A binder for dihydroneopterin aldolase from Methanoculleus faces a mixed chemical problem. The site spans helices, strands and loops, where nonpolar side chains lie among charged groups and exposed backbone. Covering the nonpolar surface can favor binding, but a polar group that loses its water needs a new partner.

Target sequence: MITDREKAAFEAGIKLGALYHQFVGTPISRETADSVETAIEQAVSLQPCVTDVRVRLNREMMVSNRFGYSELAGRMLDAEVTTRVGTAVCRARLHLQDDYPMMEIVETHETARDTDHR

Starting binder, a 70-residue helical miniprotein: SDDDEIRERFARKLANLLFSLYDVYRRRGGEGGEEQRALFRALVDLLEDIAPDDPVFEAIAAFLREALGI

The predicted pose of the binder on its target:
């Protein structure tokens, strides 16, 4: 049987993968980085099962091209997504680890069941 | 040209982000304080800077500015 914990972890992984694929290549600059972080957080926040999203872009890696902006690279992303399925919660993170944008589960837990109090 | 193709690719990526953000805005009932308008303004300004002479992206920027009062 597939548990809610497994479903929450699957959703967290899919959301991180989708976030990476969808937003890598977005034009950014140091002046717009805050706005881009917020826009990505808001765009992902309404996806199914998502309860929290945090996105940081490493400004030290932003190198302007001849047009005056940088390309959002996967190496710049430090993102965290929290998902919930039923009472199961999963928190997963995308961050640079040993020169690789690694996706990993950082924490899982259960919350109290709403119906158990009846 | 190569420059135009590069600009179009990045402008399309940014436009996709803007449409996703606009969908969120609409789902929240069209409510947005000055923070939400400032967010859209910053990204629409960037879109216009990337593809200043592209009629598709100019139309997208004009639509968003009118819809959001920016």
């Amino acid at each position: 049987m597939i548990t809610d914990r497994e479903k929450a972890a699957f959703e967290a992984g899919i959301k991180l993968g989708a976030l990476y694929h969808q937003f890598v290549g977005t034009p950014i600059s140091r002046e717009t980085a805050d706005s881009v972080e917020t826009a990505i957080e808001q765009a992902v926040s309404l996806q199914p099962c998502v309860t929290d999203v945090r996105v940081r872009l490493n400004r030290e890696m932003m190198v302007s091209n001849r047009f005056g902006y940088s390309e959002l690279a996967g190496r710049m992303l430090d993102a965290e997504v929290t998902t919930r399925v039923g009472t199961a919660v999963c928190r997963a993170r995308l961050h640079l680890q040993d020169d690789y944008p690694m996706m990993e589960i950082v924490e899982t837990h259960e919350t109290a069941r709403d119906t158990d109090h009846r | 040209s190569d420059d135009d193709e590069i600009r179009e690719r990045f402008a399309r990526k940014l436009a996709n982000l803007l449409f996703s953000l606009y969908d969120v805005y609409r789902r929240r009932g069209g409510e947005g304080g000055e923070e939400q308008r400032a967010l859209f303004r910053a990204l629409v300004d960037l879109l216009e800077d990337i593809a200043p002479d592209d009629p598709v992206f100019e139309a997208i920027a004009a639509f968003l500015r009118e819809a959001l009062g920016i």

All structures and binding effects here are model predictions, and experiments might show otherwise. Every edit is to the binder. Each variant is built on and compared with the baseline, the best design so far.

## Position 11

What does Ala11Gly do in helix 1?

Prediction: It is tolerated, scoring about level with the baseline, and is not kept. Neither residue makes steady contact with the target, so the lost methyl group has no evident role in binding.

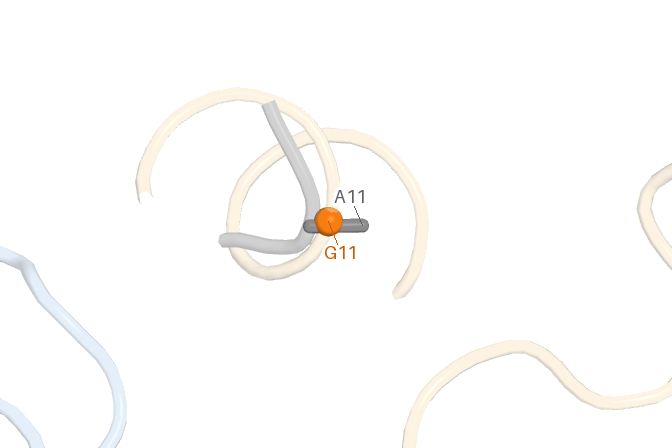
Ala11Gly has no target residue near enough to draw; close-ups show old side chains in gray, new ones in orange and target residues in blue. Dashes in these pictures mark polar contacts in a single prediction; the text counts only contacts that most of the models share.

## Position 50

How does Ile50Tyr fare in helix 2?

Prediction: The variant scores below the baseline. Ile50 rests against target Pro27 and Tyr69, whereas the tyrosine variant cannot be placed reliably on the target. A long, rigid ring may not fit where the compact isoleucine does.

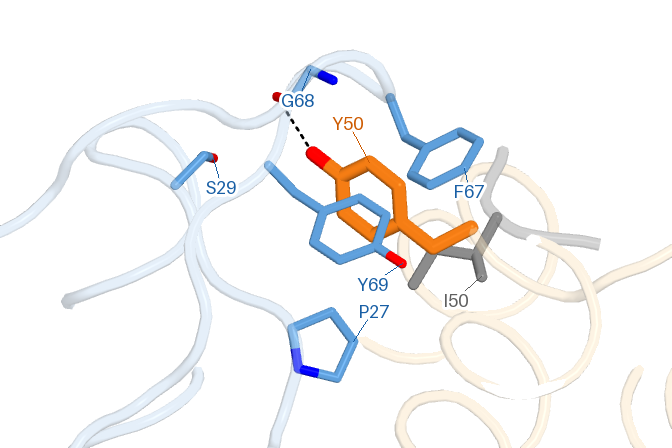
Ile50Tyr with target Pro27, Phe67 and Tyr69.

## Position 3

What follows from Asp3Ile, at the start of helix 1?

Prediction: Predicted affinity is lower. Asp3 forms a salt bridge with target Arg66 and touches target Phe67. With isoleucine the binding arrangement becomes uncertain, plausibly because a hydrocarbon cannot pair with the arginine's charge.

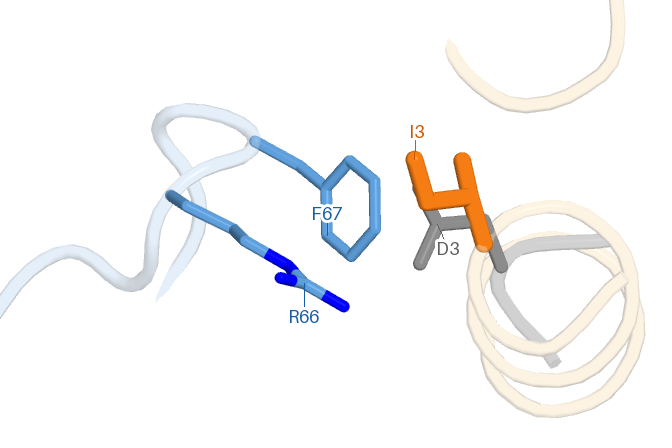
Asp3Ile with target Arg66 and Phe67.

## Positions 10, 16, 32 and 66

What do Phe10Trp, Asn16Gln, Gly32Ala and Glu66Arg do together?

Prediction: They are predicted to stabilize the complex, and all four enter the baseline. In helix 1, Phe10 contacts target Pro27, Tyr69 and Glu71. Tryptophan keeps these, reaches target Asn65 and Phe67, and hydrogen-bonds to target Glu71, which phenylalanine's ring cannot do. Binder Asp49 also gains a hydrogen bond to target Tyr69.

Nearby, binder Gln16 only grazes target Gln22, while binder positions 32 (in a loop) and 66 (in helix 3) remain without steady contact. The larger ring is a plausible contributor, but no edit can be credited alone.

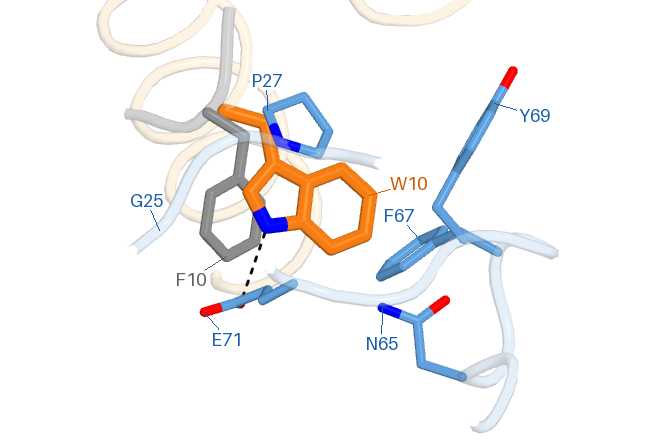
Phe10Trp with target Pro27, Asn65, Phe67, Tyr69 and Glu71.

## Position 24

What is the effect of Val24Ile in helix 1?

Prediction: It is predicted to be very damaging. Val24 sits against target Leu46, and adding one carbon leaves no dependable model of the complex. The fit may be too close for even this small enlargement.

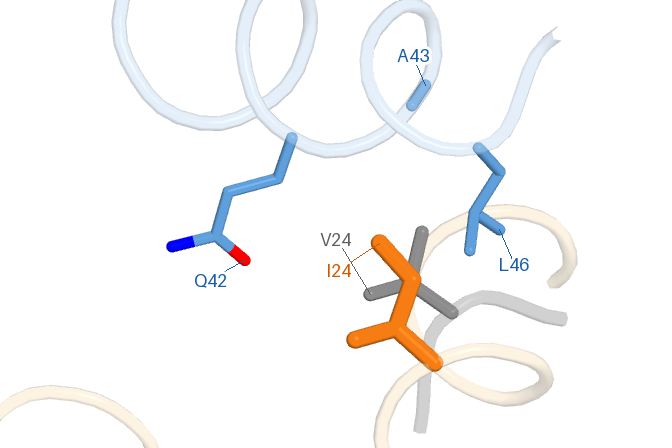
Val24Ile with target Gln42, Ala43 and Leu46.

## Position 42

How does Ala42Lys in helix 2 compare?

Prediction: It scores above the baseline and is carried forward. Alanine only brushes target Ser35. Lysine lies along target Thr32 and Ser35 and hydrogen-bonds to the backbone of target Glu31. Its carbon chain and terminal amine seem to suit this polar patch, although binder Leu39 loses contact with target Ala39.

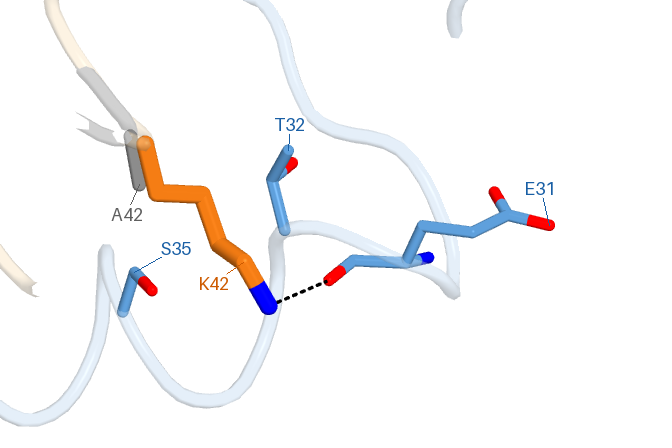
Ala42Lys with target Glu31, Thr32 and Ser35.

## Position 17

What happens with Leu17Arg, midway along helix 1?

Prediction: Predicted affinity is much lower. Leu17 nestles against target Phe23, Ala39 and Ile40, and the arginine variant has no convincing placement. These nonpolar neighbors probably offer a buried charge nothing to replace water.

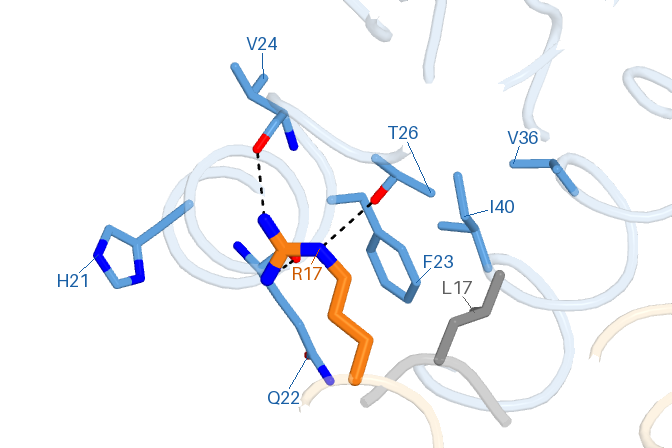
Leu17Arg with target Phe23, Val36 and Ile40.

## Position 39

What does Leu39Glu do in helix 2?

Prediction: It is predicted to destabilize the complex greatly. Glutamate touches target Ser35 and Thr38 as leucine does, but gains no hydrogen bond or salt bridge, so its charge may be covered without compensation. Elsewhere, binder Gln36 loses its hydrogen bond to target Gln42, binder Leu17 leaves target Ile40, and binder Lys42 leaves target Ser35.

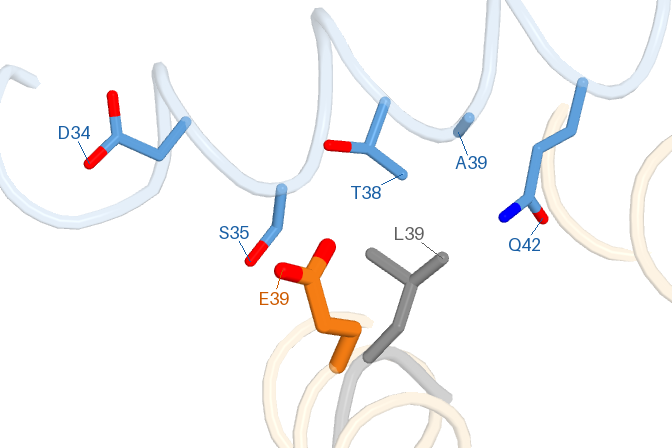
Leu39Glu with target Asp34, Ser35 and Thr38.

## Position 14

Where does Leu14Tyr, in helix 1, stand?

Prediction: It scores below the baseline. Tyrosine keeps leucine's contact with target Pro27 and adds target Thr26. However, binder Lys42 loses its hold on target Glu31 and Thr32, and binder Leu17 loses target Ile40. The bulky ring may shift the binder, costing more than it adds.

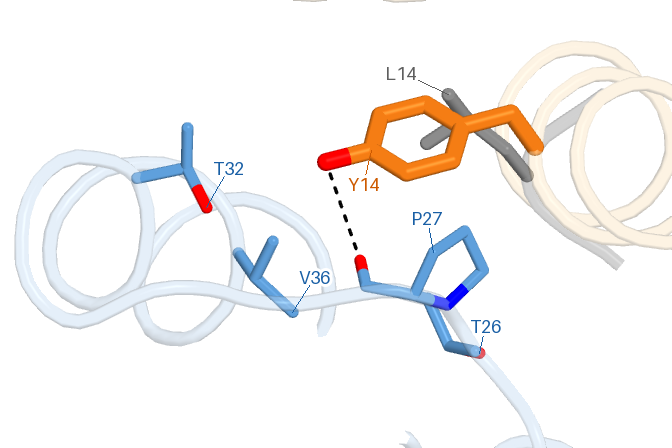
Leu14Tyr with target Thr26, Pro27, Thr32 and Val36.

## Positions 10, 17, 21 and 42

What comes of combining Trp10Tyr, Leu17Lys, Leu21Ser and Lys42Asn?

Prediction: The combination scores far below the baseline, with no reliable binding arrangement. It shrinks the ring beside target Pro27, puts a charge where leucine meets target Phe23, removes the leucine covering target Ala39 and Gln42, and shortens the side chain reaching target Glu31. The charge at binder position 17 echoes Leu17Arg, but the four effects cannot be separated.

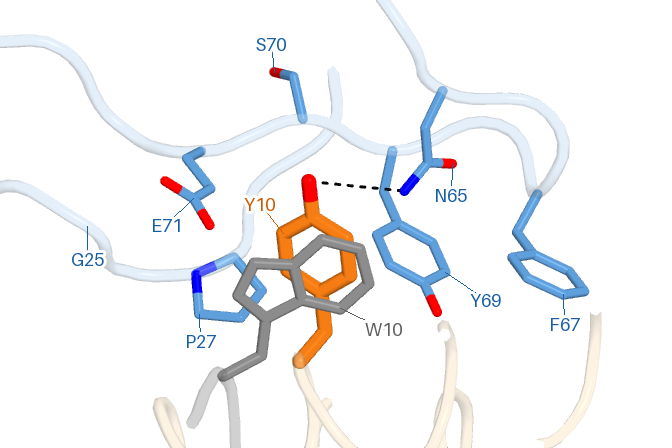
Trp10Tyr with target Pro27, Asn65, Phe67, Tyr69 and Glu71.

## Position 14 again

How does Leu14Ala fare?

Prediction: It is predicted to be advantageous and joins the baseline. Alanine makes only glancing contact with target Pro27, where leucine presses against it. Binder Asp49 gains packing against target Tyr69, while binder Leu17 loses target Ile40. Taken with the tyrosine result, this suggests that space is limited and a small residue lets the surroundings settle.

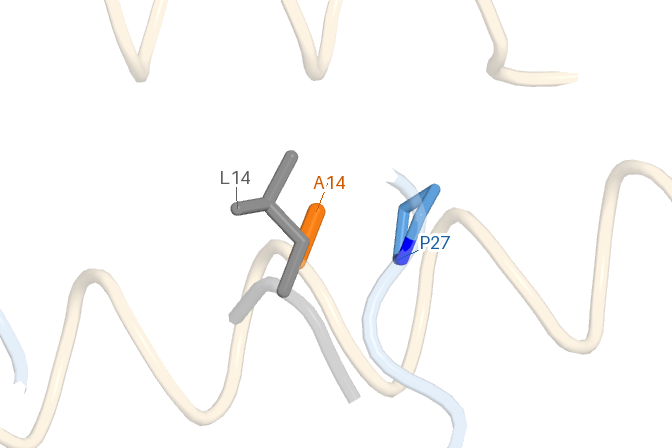
Leu14Ala with target Pro27.

## Position 46

What is the effect of Leu46Met in helix 2?

Prediction: Predicted affinity is much higher, and this variant becomes the baseline. Leucine contacts target Thr32 and Tyr69; methionine keeps both and also reaches target Pro27. Its flexible, unbranched chain probably follows this surface more closely while remaining nonpolar.

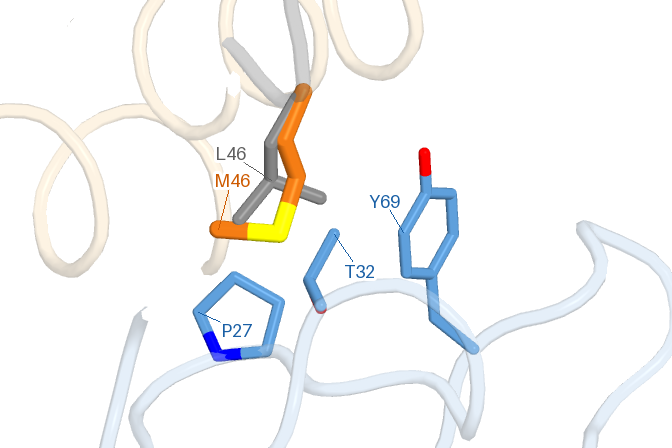
Leu46Met with target Pro27, Thr32 and Tyr69.

## Position 28

What does Arg28Phe do at the end of helix 1?

Prediction: It scores far below the baseline. Arginine only skims target Gln42, while phenylalanine lies against target Leu46. That added contact does not explain the outcome.

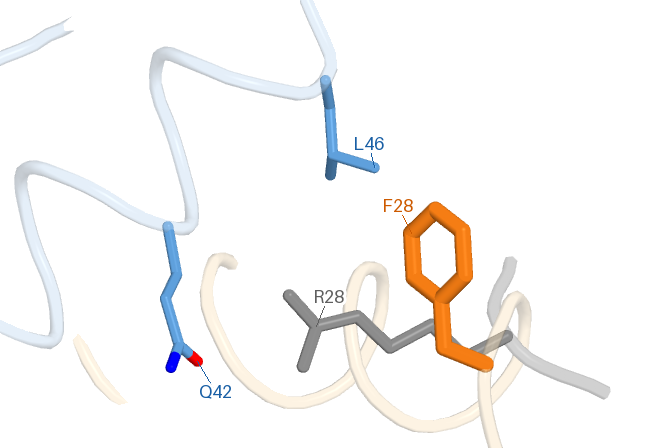
Arg28Phe with target Gln42 and Leu46.

## Position 28 again

And what about Arg28Tyr?

Prediction: This edit is predicted to destabilize the complex severely. Arginine's light contact with target Gln42 gives way to an uncertain binding arrangement. Since both rings fare poorly, arginine's charge or flexibility may matter in ways its contacts do not reveal.

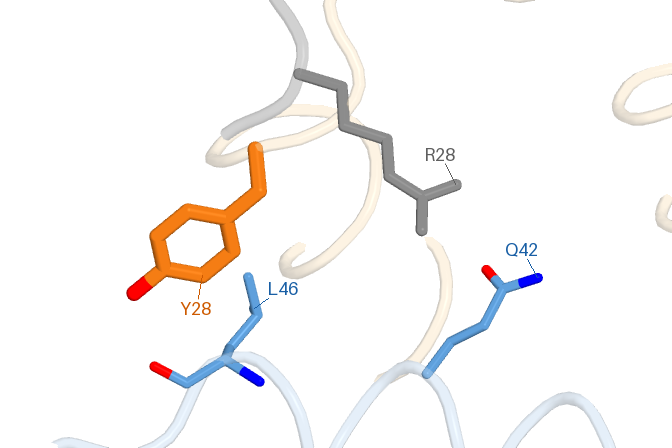
Arg28Tyr, laid onto the earlier design's pose, with target Gln42 and Leu46.

## Position 62

How does Ala62Arg in helix 3 compare?

Prediction: Predicted affinity is essentially unchanged, and the baseline stays as it is. Neither side chain touches the target steadily, so the added charge probably just faces water.

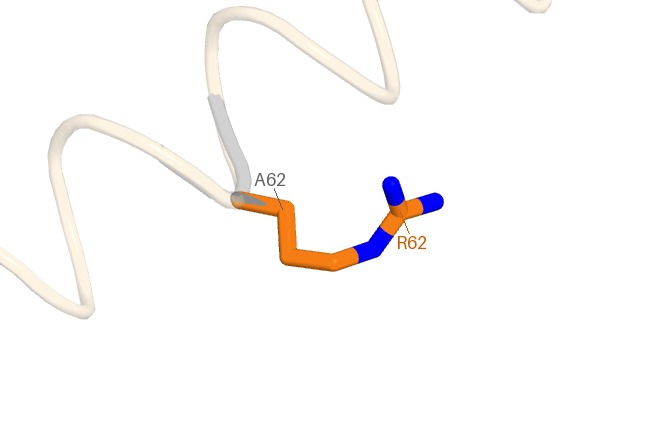
Ala62Arg, with no target residue near enough to draw.

## Position 17 again

What follows from Leu17Val?

Prediction: It is predicted to be highly damaging. In this baseline, Leu17 spans target Phe23, Val36 and Ala39, but valine retains only the first. Being nonpolar is apparently not enough without leucine's reach.

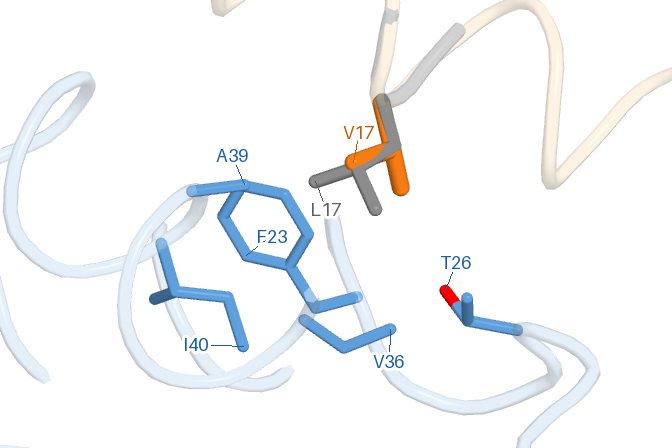
Leu17Val with target Phe23, Val36 and Ala39.

## Position 17 revisited

How does Leu17Asn fare?

Prediction: The variant scores far below the baseline. Asparagine keeps target Phe23 and hydrogen-bonds to target Thr26, but loses target Val36 and Ala39. Binder Val24 also parts from target Gln42, and binder Arg27 from target Leu46. One hydrogen bond seems a poor exchange for this packing.

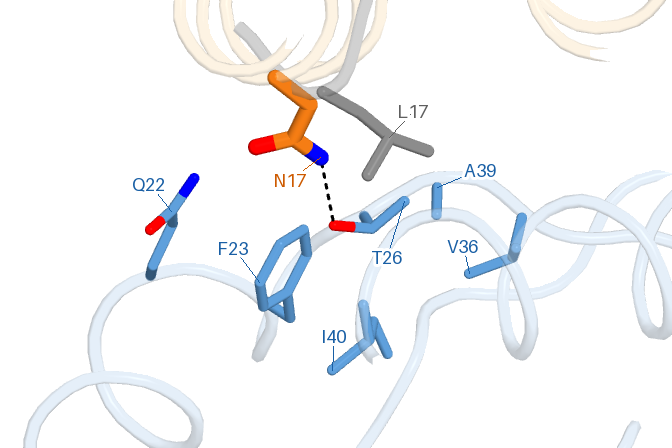
Leu17Asn with target Phe23, Thr26, Val36 and Ala39.

## Positions 3, 13, 39 and 46

What do Asp3Ser, Lys13Phe, Leu39Val and Met46Lys do together?

Prediction: Predicted affinity is far lower, and the binder cannot be positioned with confidence. The edits remove the charge paired with target Arg66 and the amine that bonds to target Gln22 and Val24. They also shorten the side chain over target Ser35 and Thr38 and bring a charge toward target Pro27. Any of these could contribute.

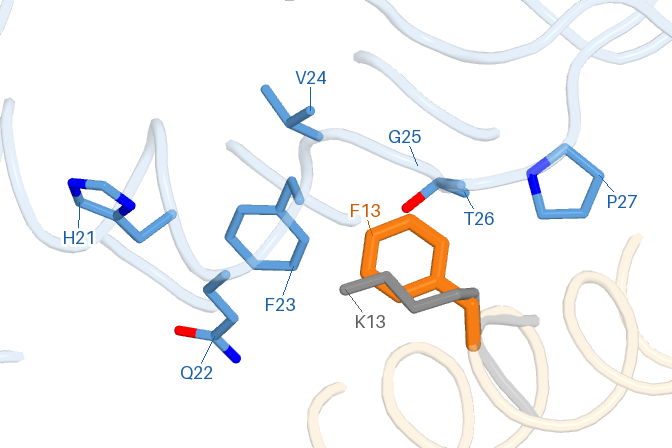
Lys13Phe, laid onto the earlier design's pose, with target Gln22, Val24 and Gly25.

## Position 13

What does Lys13Val do in helix 1?

Prediction: It is predicted to destabilize the complex sharply. Lys13 lies across target Gly25 and hydrogen-bonds to the backbone of target Gln22 and Val24. Valine, like phenylalanine, has no side-chain donor for those bonds, which may be why no dependable arrangement emerges.

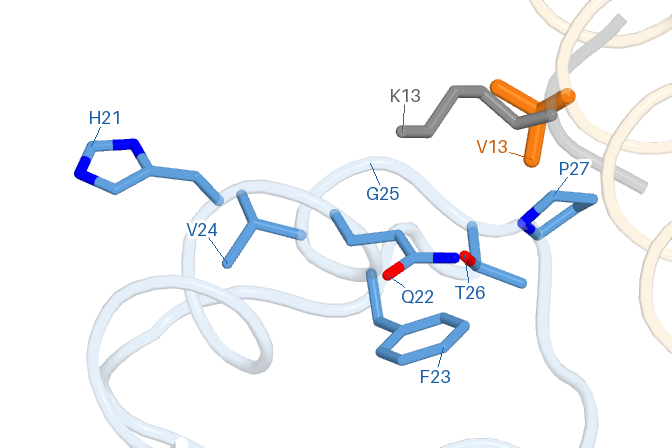
Lys13Val, laid onto the earlier design's pose, with target Gln22, Val24 and Gly25.

## The resulting design

The best design overall is the Leu46Met variant, which also carries Phe10Trp, Leu14Ala, Asn16Gln, Gly32Ala, Ala42Lys and Glu66Arg. It scores far above the start, and its interface is modelled with confidence.

Final sequence: SDDDEIRERWARKAAQLLFSLYDVYRRRGGEAGEEQRALFRKLVDMLEDIAPDDPVFEAIAAFLRRALGI

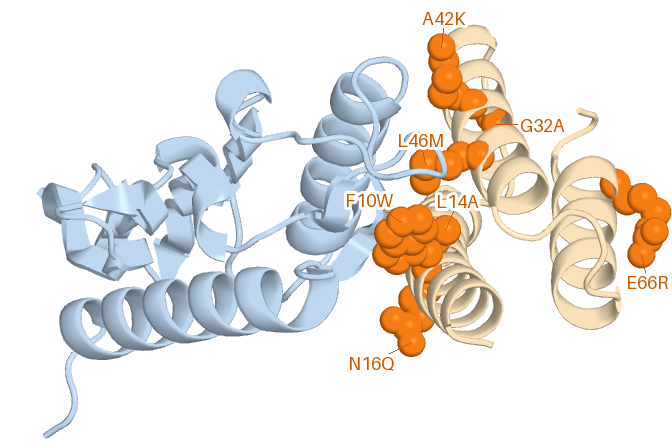
The final complex, with the target pale blue, the binder pale orange and side chains that differ from the start as orange spheres.

## What this target wants

The predictions favor closely fitted nonpolar side chains on binder helices 1 and 2. Around target Pro27 and Tyr69, they favor flexible Met46 and compact Ile50, with a small Ala14 beside the proline. Trp10 covers this region too, though it arrives with other edits and its hydrogen bond to target Glu71 is absent from the final model. Leucine is preferred at binder position 17, against target Phe23, Val36 and Ala39, and at 39, over target Ser35 and Thr38. Binder Val24 suits the space beside target Leu46.

The favored charged residues have specific partners. Binder Asp3 pairs with target Arg66, binder Lys13 bonds to the backbone of target Gln22 and Val24, and binder Lys42 forms a salt bridge with target Glu31 in the final model. That model also pairs binder Arg9 with target Glu71, binder Ser20 with target Gln22, binder Gln36 with target Gln42, and binder Asp49 with target Tyr69, though no edit tests these positions.

On the binder, the predictions argue against shorter, polar or charged residues at 17, an acid at 39, extra bulk at 14, 24 or 50, aromatic rings at 28, and nonpolar replacements at 3 or 13. Throughout, they favor a side chain that fits without disturbing its neighbors over one that merely adds a contact.